Client: What surface of Protein Smg homolog, from Nitrosococcus oceani, does this minibinder cover?

Target: MKENVLDVLMYLFQNYMDSEVESQPTKESLEVELTEAGFHHAEIGKAFDWLEGLALLQQSEPRRFPVTNSSIRIFTLHEKEKLDTECRGFLLFLEQVGVLDSMTRELIIDRVMALEAEDFDLEHLKWVILMVLSHQPGQEAAYAWMEDLVFDEVSDLLH

Starting binder: SEEVAEAMEFLHRAIVILVFFKIPNVPYDDIMEYARIFNRFRDGEISLDEVRELEENTKDKIVKLLLKLLLKGYARMRAYLYAKALARNQ

Backbone model:
């Protein structure tokens, strides 16, 4: 699990999402750090490609995945091989409660399908969703202070 | 305003996703109850004071948590947007 593309992405998210703008690392310095952390060059390169793909999808003109009036999203066989029943149900539930719209759902599915992962599960899906939502322009700092708030309130609850 | 509406949708997404991330086995029915309250608040059907009353009176721990996050997150969001507007006028 720690040797796939998603592990590189989780490392980057955990270590650099709260970084000050003044200490932005270069791509080359990140590659050295990731190599020293034990990641293989191939996975590092695919992780950067994945992030570039995400950024391009979010920067283009209002991107319109096919919009349907159907209350049921039909998953392809290929999608079902990676997204099990629990994962597919979670995506549909998040749309039902207004967390995802159909465009964001399709972006998330696209980003999941772009990963080379054999044992993709709900916890991996939660990470992909968080990365997609937190990388929306202008939202990065807001996620950081919300995370602190949730941590405080959850700690109080779980005592 | 359109900026407030966008921030409200961000707040909703952040609350739900982060709670699913931090709490094991969150009941989907609790998220649905919270989401119905959020929608009424977003749409102006209930006031901030009414959300506060619902939070105080709710006995379900998860729904109560979600409403606390909404109340605190909304206050921080409004303060952030106000400060941002002041900086643009300088």
């Amino acid at each position: 699990m720690k040797e796939n593309v998603l592990d590189v992405l989780m490392y980057l998210f955990q270590n650099y999402m709260d970084s000050e703008v003044e200490s932005q690392p270069t791509k080359e310095s990140l590659e050295v750090e990731l190599t020293e952390a034990g990641f293989h060059h191939a996975e590092i390169g695919k992780a950067f490609d994945w992030l570039e793909g995400l950024a391009l999808l979010q920067q283009s003109e209002p991107r319109r995945f096919p919009v349907t009036n159907s209350s049921i999203r039909i998953f392809t066989l290929h999608e079902k091989e990676k997204l099990d029943t629990e994962c597919r149900g979670f995506l549909l539930f998040l749309e039902q409660v207004g967390v995802l719209d159909s465009m964001t759902r399709e972006l998330i599915i696209d980003r999941v399908m772009a990963l080379e992962a054999e044992d993709f599960d709900l916890e991996h899906l939660k990470w992909v969703i968080l990365m997609v939502l937190s990388h929306q322009p202008g939202q990065e700092a807001a996620y950081a202070w919300m995370e602190d708030l949730v941590f405080d309130e959850v700690s109080d609850l779980l005592h | 305003s359109e900026e407030v509406a966008e921030a409200m949708e961000f707040l909703h997404r952040a609350i739900v996703i982060l709670v699913f991330f931090k709490i094991p086995n969150v009941p989907y029915d609790d998220i649905m109850e919270y989401a119905r309250i959020f929608n009424r608040f977003r749409d102006g059907e209930i006031s901030l004071d009414e959300v506060r009353e619902l939070e105080e009176n709710t006995k379900d721990k998860i729904v109560k948590l979600l409403l606390k996050l909404l109340l605190k997150g909304y206050a921080r969001m409004r303060a952030y947007l106000y400060a941002k507007a002041l900086a643009r006028n300088q």

Consultant: A mostly helical, hydrophobic patch with an acidic edge. Binder helix 1 lies across the target's Leu130 and Met146, helix 2 covers its Phe93, and helix 4 reaches its Glu153. All structures and binding outcomes here are computed predictions, not measurements. Each step modifies the best design so far, the reference. Swapped residues are the binder's; the partners they touch are the target's.

Client: What about Arg13Lys with Tyr28Trp? Arg13 touches Val99 and Leu133 and hydrogen-bonds to Gln136; Tyr28 meets Phe93.

Consultant: Predicted affinity holds steady, so the start remains the reference. Lysine keeps only Val99, while the broader tryptophan adds Gly89 and Phe90, apparently to little effect.

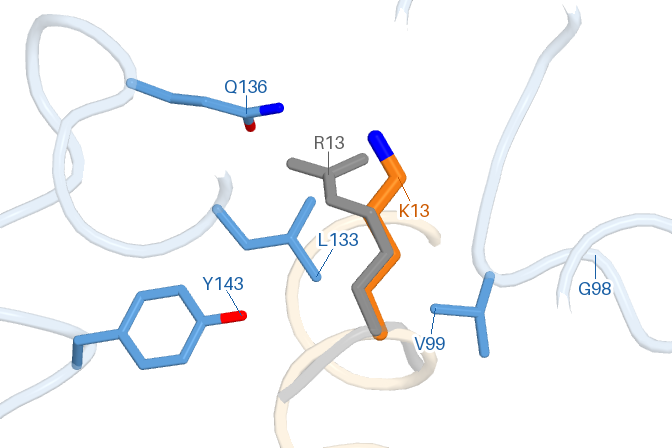
Arg13Lys near target Val99, Leu133 and Gln136, with the old side chain gray, the new orange and the target blue. These views use one predicted model apiece and draw its polar contacts as dashes; a bond that most other predictions lack is treated as absent in the text.

Client: And Tyr80Glu, in helix 4? The tyrosine has no steady partner.

Consultant: Predicted affinity rises, making this the reference. Glutamate only grazes Trp145, so the contacts don't explain the gain.

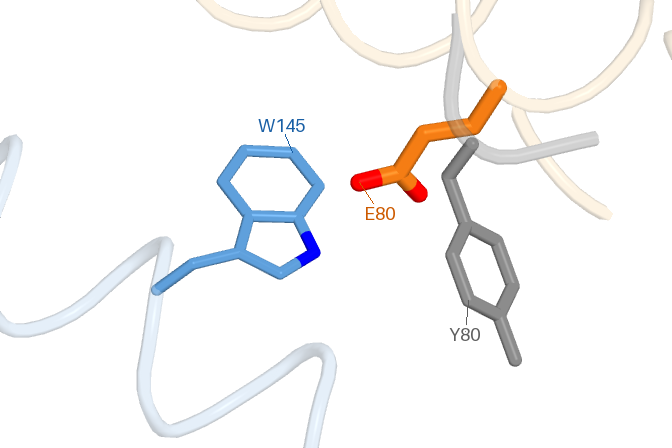
Tyr80Glu beside target Trp145.

Client: How does Tyr28Trp fare alone? Here the tyrosine touches Phe90 and Phe93.

Consultant: The prediction is about level, and tyrosine stays. Tryptophan keeps both partners and adds Gly89; either ring seems to suit this aromatic patch.

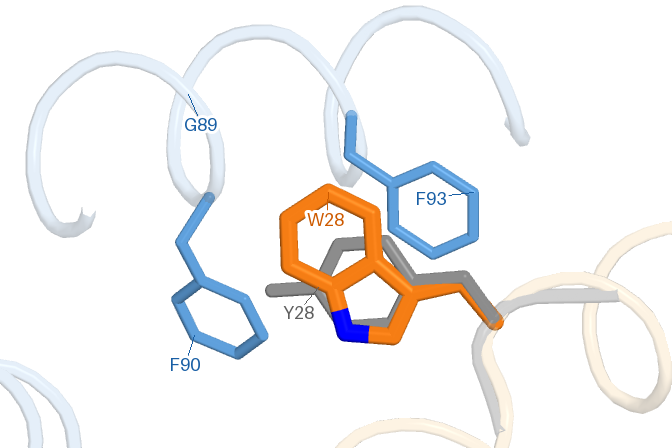
Tyr28Trp with target Gly89, Phe90 and Phe93.

Client: What of Ala35Tyr with Glu80Trp? Ala35 rests against Val97, and Glu80 brushes Trp145.

Consultant: Predicted binding is similar, so neither is kept. The larger rings find no new partners, which may be why.

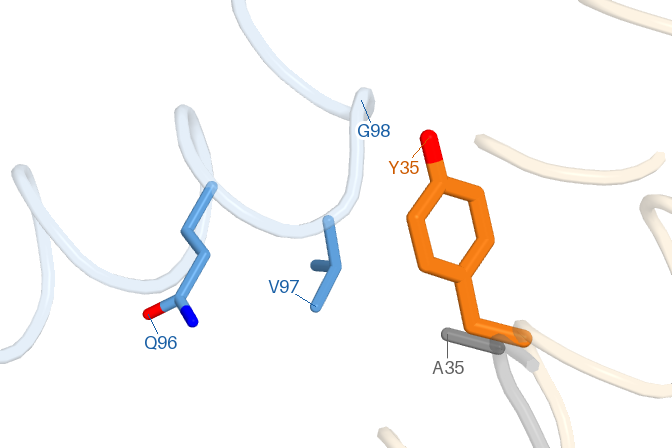
Ala35Tyr near target Gln96, Val97 and Gly98.

Client: And Phe21Ile with Lys61Pro? Phe21 lies against Trp127 and Leu130, Lys61 against Leu157.

Consultant: This is a better predicted binder and becomes the reference. Isoleucine keeps both partners and adds Lys126; proline hardly reaches Leu157. A compact branched side chain may fit position 21 better, but neither swap is isolated.

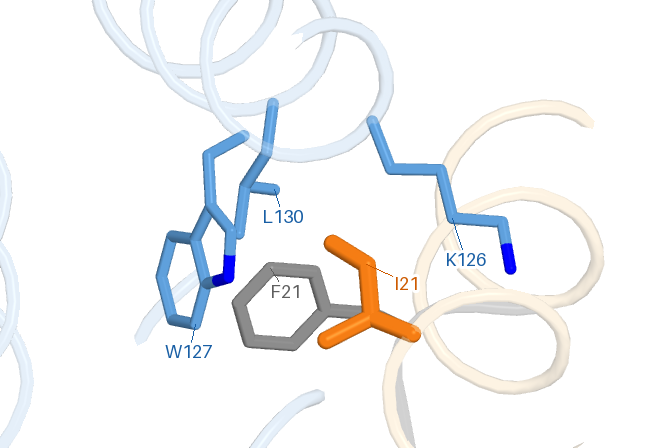
Phe21Ile among target Lys126, Trp127 and Leu130.

Client: Take Ala14Phe, Ile21Glu, Met32Ile and Lys72Tyr together. Ala14 touches Tyr143 and Met146, Ile21 the Trp127 patch, and Met32 Phe93. Lys72 meets Leu149 and forms a salt bridge with Glu153.

Consultant: Predicted affinity falls sharply, and the reference stands. Phe14 and Ile32 keep their positions' partners, but Glu21 only skims Trp127 and Leu130, and Tyr72 loses the bridge. Charge on a greasy patch and a broken ion pair are plausible costs.

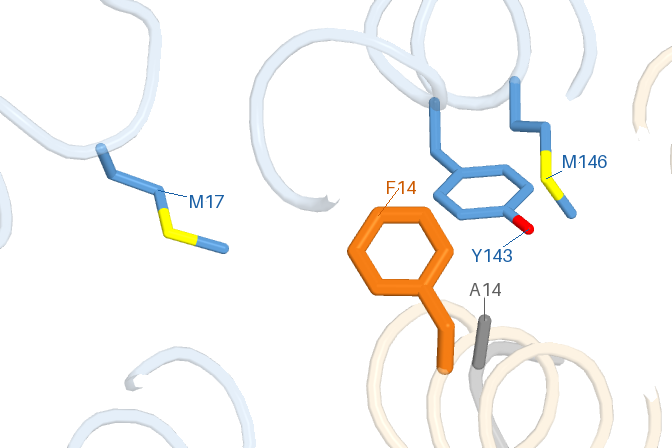
Ala14Phe beside target Tyr143 and Met146.

Client: What about Phe10Asn with Ala14Leu? Phe10 spans Gln139, Ala142, Tyr143 and Met146, sharing the latter two with Ala14.

Consultant: They roughly tie with the reference in the prediction and are set aside. Asparagine keeps only Gln139, with a hydrogen bond, while leucine covers Ala142, Tyr143 and Met146, perhaps compensating for the missing ring.

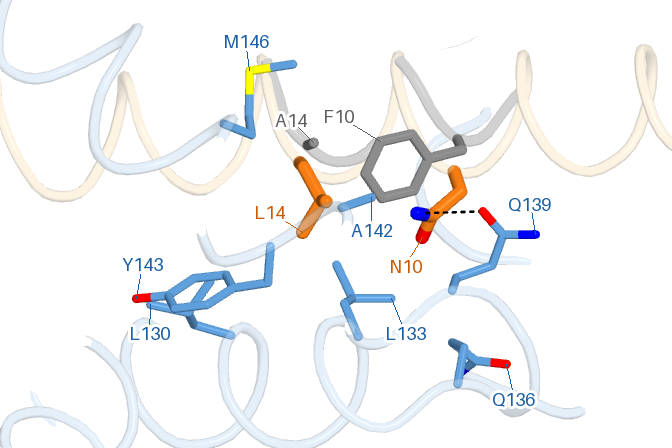
Phe10Asn and Ala14Leu near target Gln139, Ala142, Tyr143 and Met146.

Client: And Phe10Trp alone, on that same patch?

Consultant: It is predicted to bind worse, so phenylalanine stays. Tryptophan hydrogen-bonds to Gln139 and adds Trp145, but both it and binder Ala14 lose Met146. Its bulk may disturb the local fit.

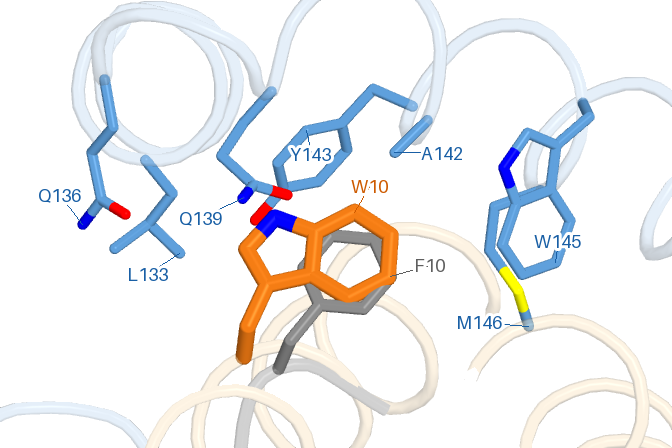
Phe10Trp with target Gln139, Tyr143, Trp145 and Met146.

Client: How about Ile17Asp with Lys72Tyr? Ile17 sits against Phe90, Ile129 and Leu130; Lys72 meets Leu149 and pairs with Glu153.

Consultant: This step comes out behind in the prediction and is dropped. Aspartate touches Leu130 and Leu133 and hydrogen-bonds to Tyr143, while tyrosine keeps only Leu149. Binder Phe20 also loses its backbone hydrogen bond to Lys126. Burying a charge, breaking the salt bridge or both could be responsible.

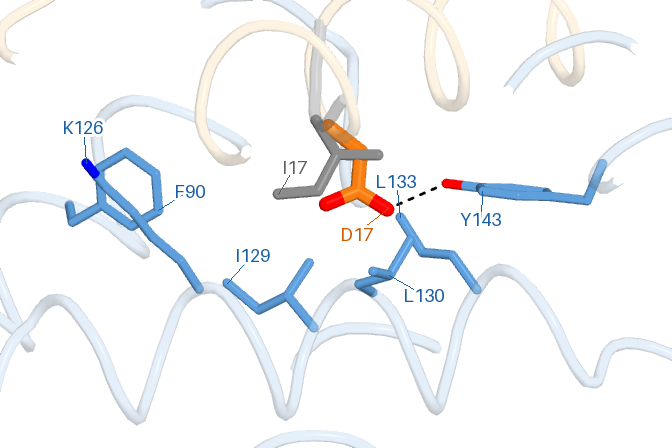
Ile17Asp among target Phe90, Ile129, Leu130, Leu133 and Tyr143.

Client: Consider His12Asp, Arg13Ile, Leu69His and Lys72Met. His12 touches Gly98 and hydrogen-bonds to Val97's backbone, and Arg13 meets Val99. Leu69 and Lys72 share Leu149 and Glu153, with Leu69 also on Val150.

Consultant: That is a far poorer predicted binder, also dropped. Its placement on the target is too uncertain to describe contacts. Removing positive charge and a hydrophobic side chain near Glu153 might contribute.

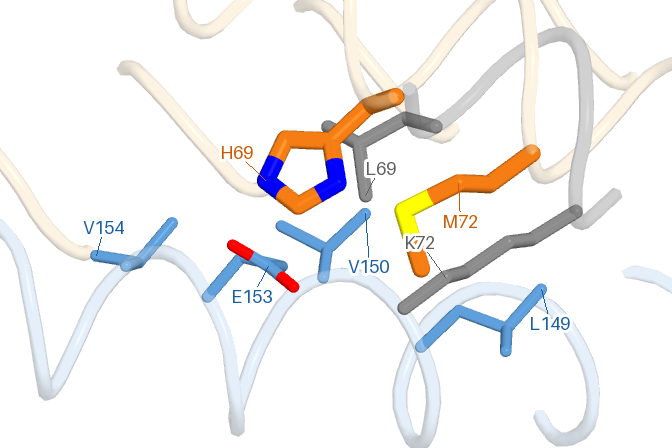
Leu69His and Lys72Met with target Leu149, Val150, Glu153 and Val154.

Client: And Ile23Val, in the loop touching Val154?

Consultant: Predicted affinity scarcely moves, so isoleucine remains. Valine still reaches Val154, suggesting that the extra carbon matters little.

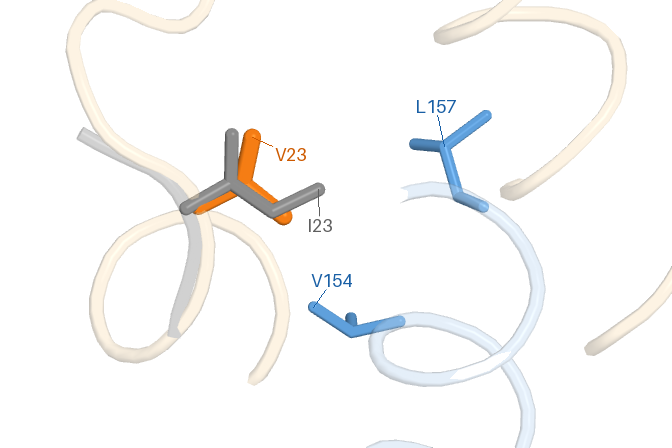
Ile23Val near target Val154 and Leu157.

Client: What of Arg13Lys, Ile21Val, Ala35Thr and Leu69Ile? Arg13 touches Val99 and Ala35 Val97. Ile21 meets Lys126, Trp127 and Leu130; Leu69 meets Leu149, Val150 and Glu153.

Consultant: Together they come out slightly ahead in the prediction, and all four enter the reference. Each position keeps its partners. Small adjustments of shape may help, though no single swap can take the credit.

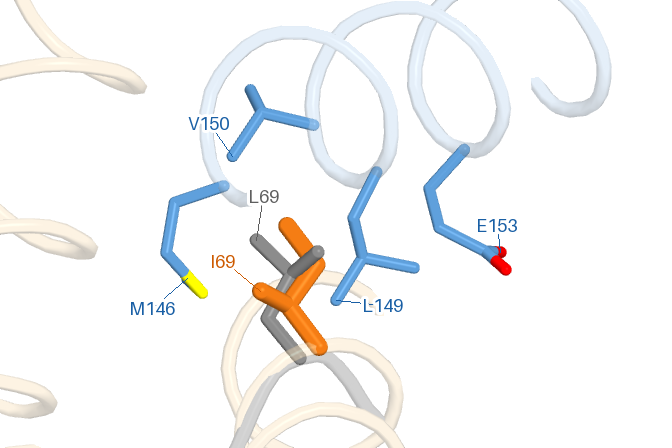
Leu69Ile beside target Leu149, Val150 and Glu153.

Client: And Lys13Tyr, Ala14Ile, Tyr28Met and Ile31Trp? Lys13 touches Val99, and Ala14 Tyr143 and Met146. Tyr28 and Ile31 share Phe93, with Tyr28 also on Phe90.

Consultant: The combination is predicted to bind far worse and is discarded. Tyr13 extends to Ile129, Leu130 and Leu133, Ile14 adds Ala142, Met28 trades Phe90 for Gln96, and Trp31 adds Val97. Binder Phe10 leaves Ala142, Tyr143 and Met146, so the added bulk may shift helix 1.

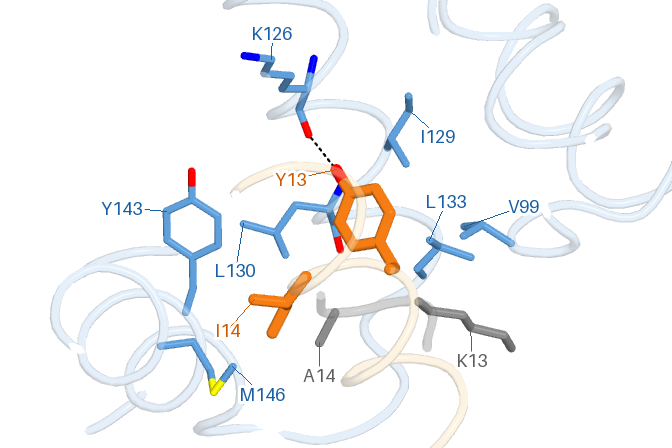
Lys13Tyr and Ala14Ile near target Val99, Leu130, Tyr143 and Met146.

Client: What does Phe10Tyr do? The phenylalanine still covers Gln139, Ala142, Tyr143 and Met146.

Consultant: It leaves predicted affinity about the same and isn't adopted. Tyrosine retains only Gln139, while binder Glu80 gains a hydrogen bond to Trp145, possibly offsetting the loss.

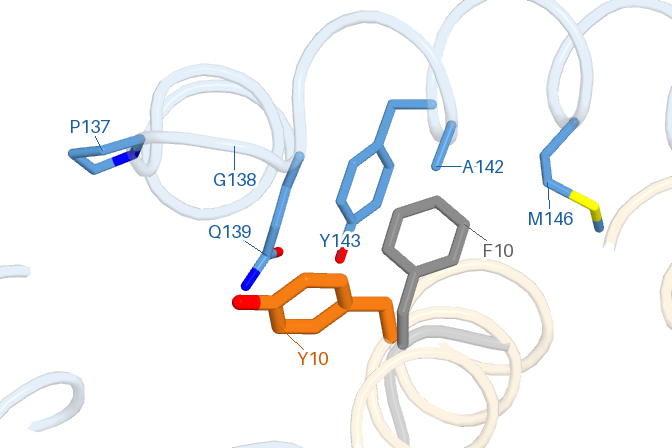
Phe10Tyr with target Gln139, Ala142, Tyr143 and Met146.

Client: And Phe20Tyr? Phe20 nestles against Phe90, Phe93, Leu94 and Lys126, its backbone hydrogen-bonded to that lysine.

Consultant: The prediction is essentially a tie, and the reference holds. Tyrosine preserves all those contacts, so the shared ring probably does the work.

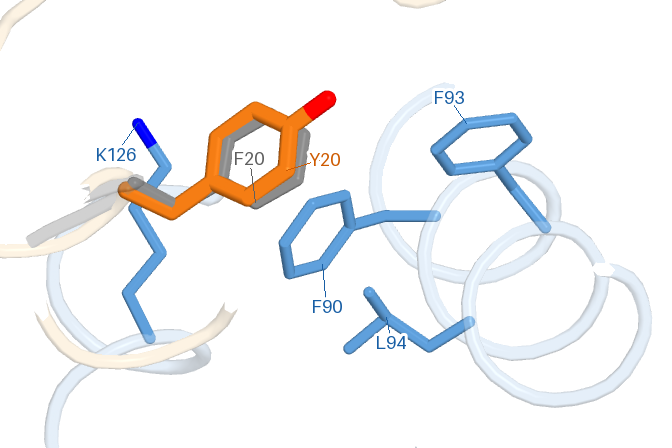
Phe20Tyr among target Phe90, Phe93, Leu94 and Lys126.

Client: How about Lys22Tyr with Lys59Asp? Lys22 touches Val150 and forms a salt bridge with Glu147; Lys59, in a loop, has no steady partner.

Consultant: Predicted binding hardly changes, so both lysines stay. Tyrosine hydrogen-bonds to Glu147, perhaps standing in for the bridge, and aspartate finds no lasting contact.

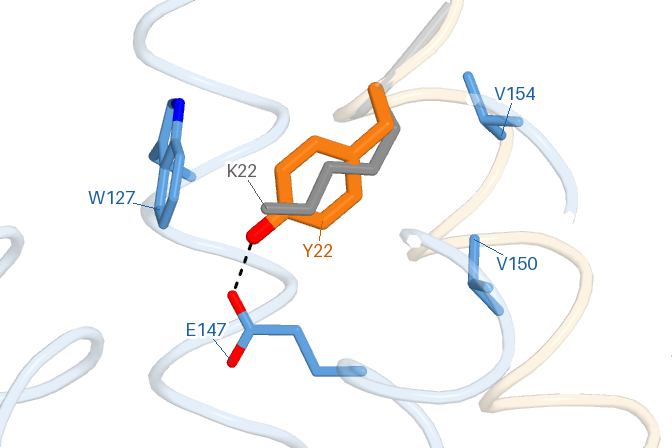
Lys22Tyr near target Glu147 and Val150.

Client: And Arg76Ile with Glu80Leu? Arg76 leans on Trp145, which Glu80 only brushes.

Consultant: Predicted affinity falls, and neither is kept. Both new side chains touch Trp145, so contacts alone don't explain it. Charged residues may suit this probably exposed edge better.

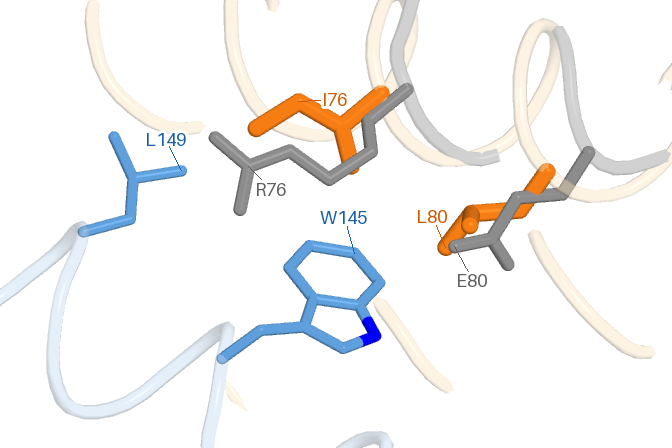
Arg76Ile and Glu80Leu beside target Trp145 and Leu149.

Client: What about Leu18Gly? Leu18 reaches Leu130, Met146, Glu147 and Val150.

Consultant: It gives a poorer predicted binder, so leucine stays. Glycine makes only faint contact with Glu147 and Val150, probably leaving a cavity and loosening helix 1.

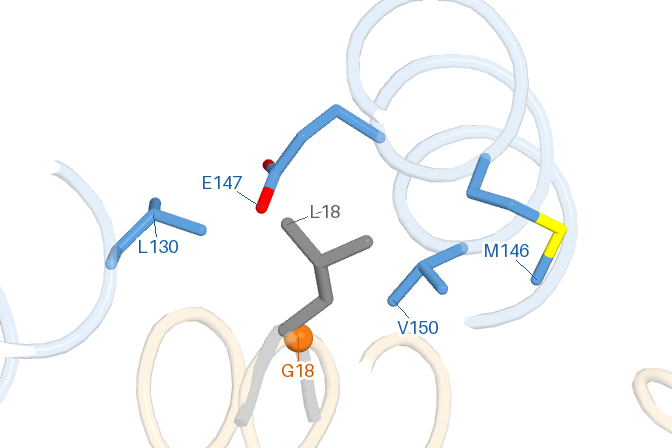
Leu18Gly among target Leu130, Met146, Glu147 and Val150.

Client: Which design ranks highest overall?

Consultant: The reference carrying Arg13Lys, Phe21Val, Ala35Thr, Lys61Pro, Leu69Ile and Tyr80Glu, which is predicted to bind far better than the start.

Its sequence: SEEVAEAMEFLHKAIVILVFVKIPNVPYDDIMEYTRIFNRFRDGEISLDEVRELEENTKDPIVKLLLKILLKGYARMRAELYAKALARNQ

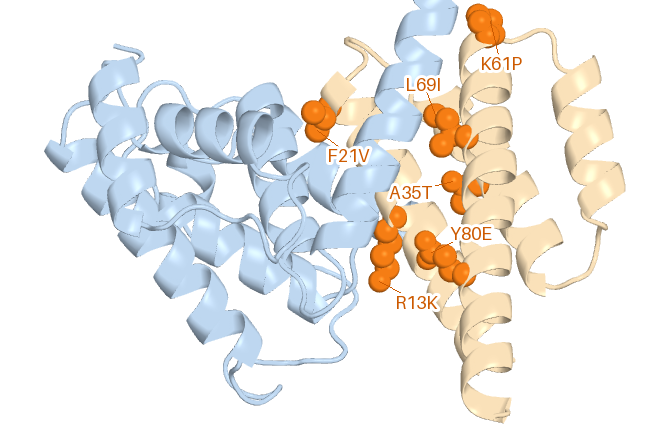
The final complex, with the target pale blue, the binder pale orange and side chains differing from the start as orange spheres.

Client: So what does this target want from a binder?

Consultant: The predictions favor a hydrophobic face on binder helix 1. Ile17, Leu18 and a compact branched residue at 21 surround the target's Leu130, with Leu18 the best supported individually. Aromatic rings at binder positions 20 and 28 cover the target's Phe90 and Phe93, and position 10 takes phenylalanine or tyrosine over tryptophan.

Around that core, the favored binder has an aliphatic residue at 69, Lys72 paired with the target's Glu153, and a salt bridge or hydrogen bond from position 22 to the target's Glu147. It also keeps Arg76 and Glu80 beside the target's Trp145.

The predictions argue against glycine at binder position 18. Less certainly, since these swaps come in groups, they disfavor acids at 17 or 21, losing Lys72, aliphatic residues at both 76 and 80, and enlarging 13, 14 and 31 together.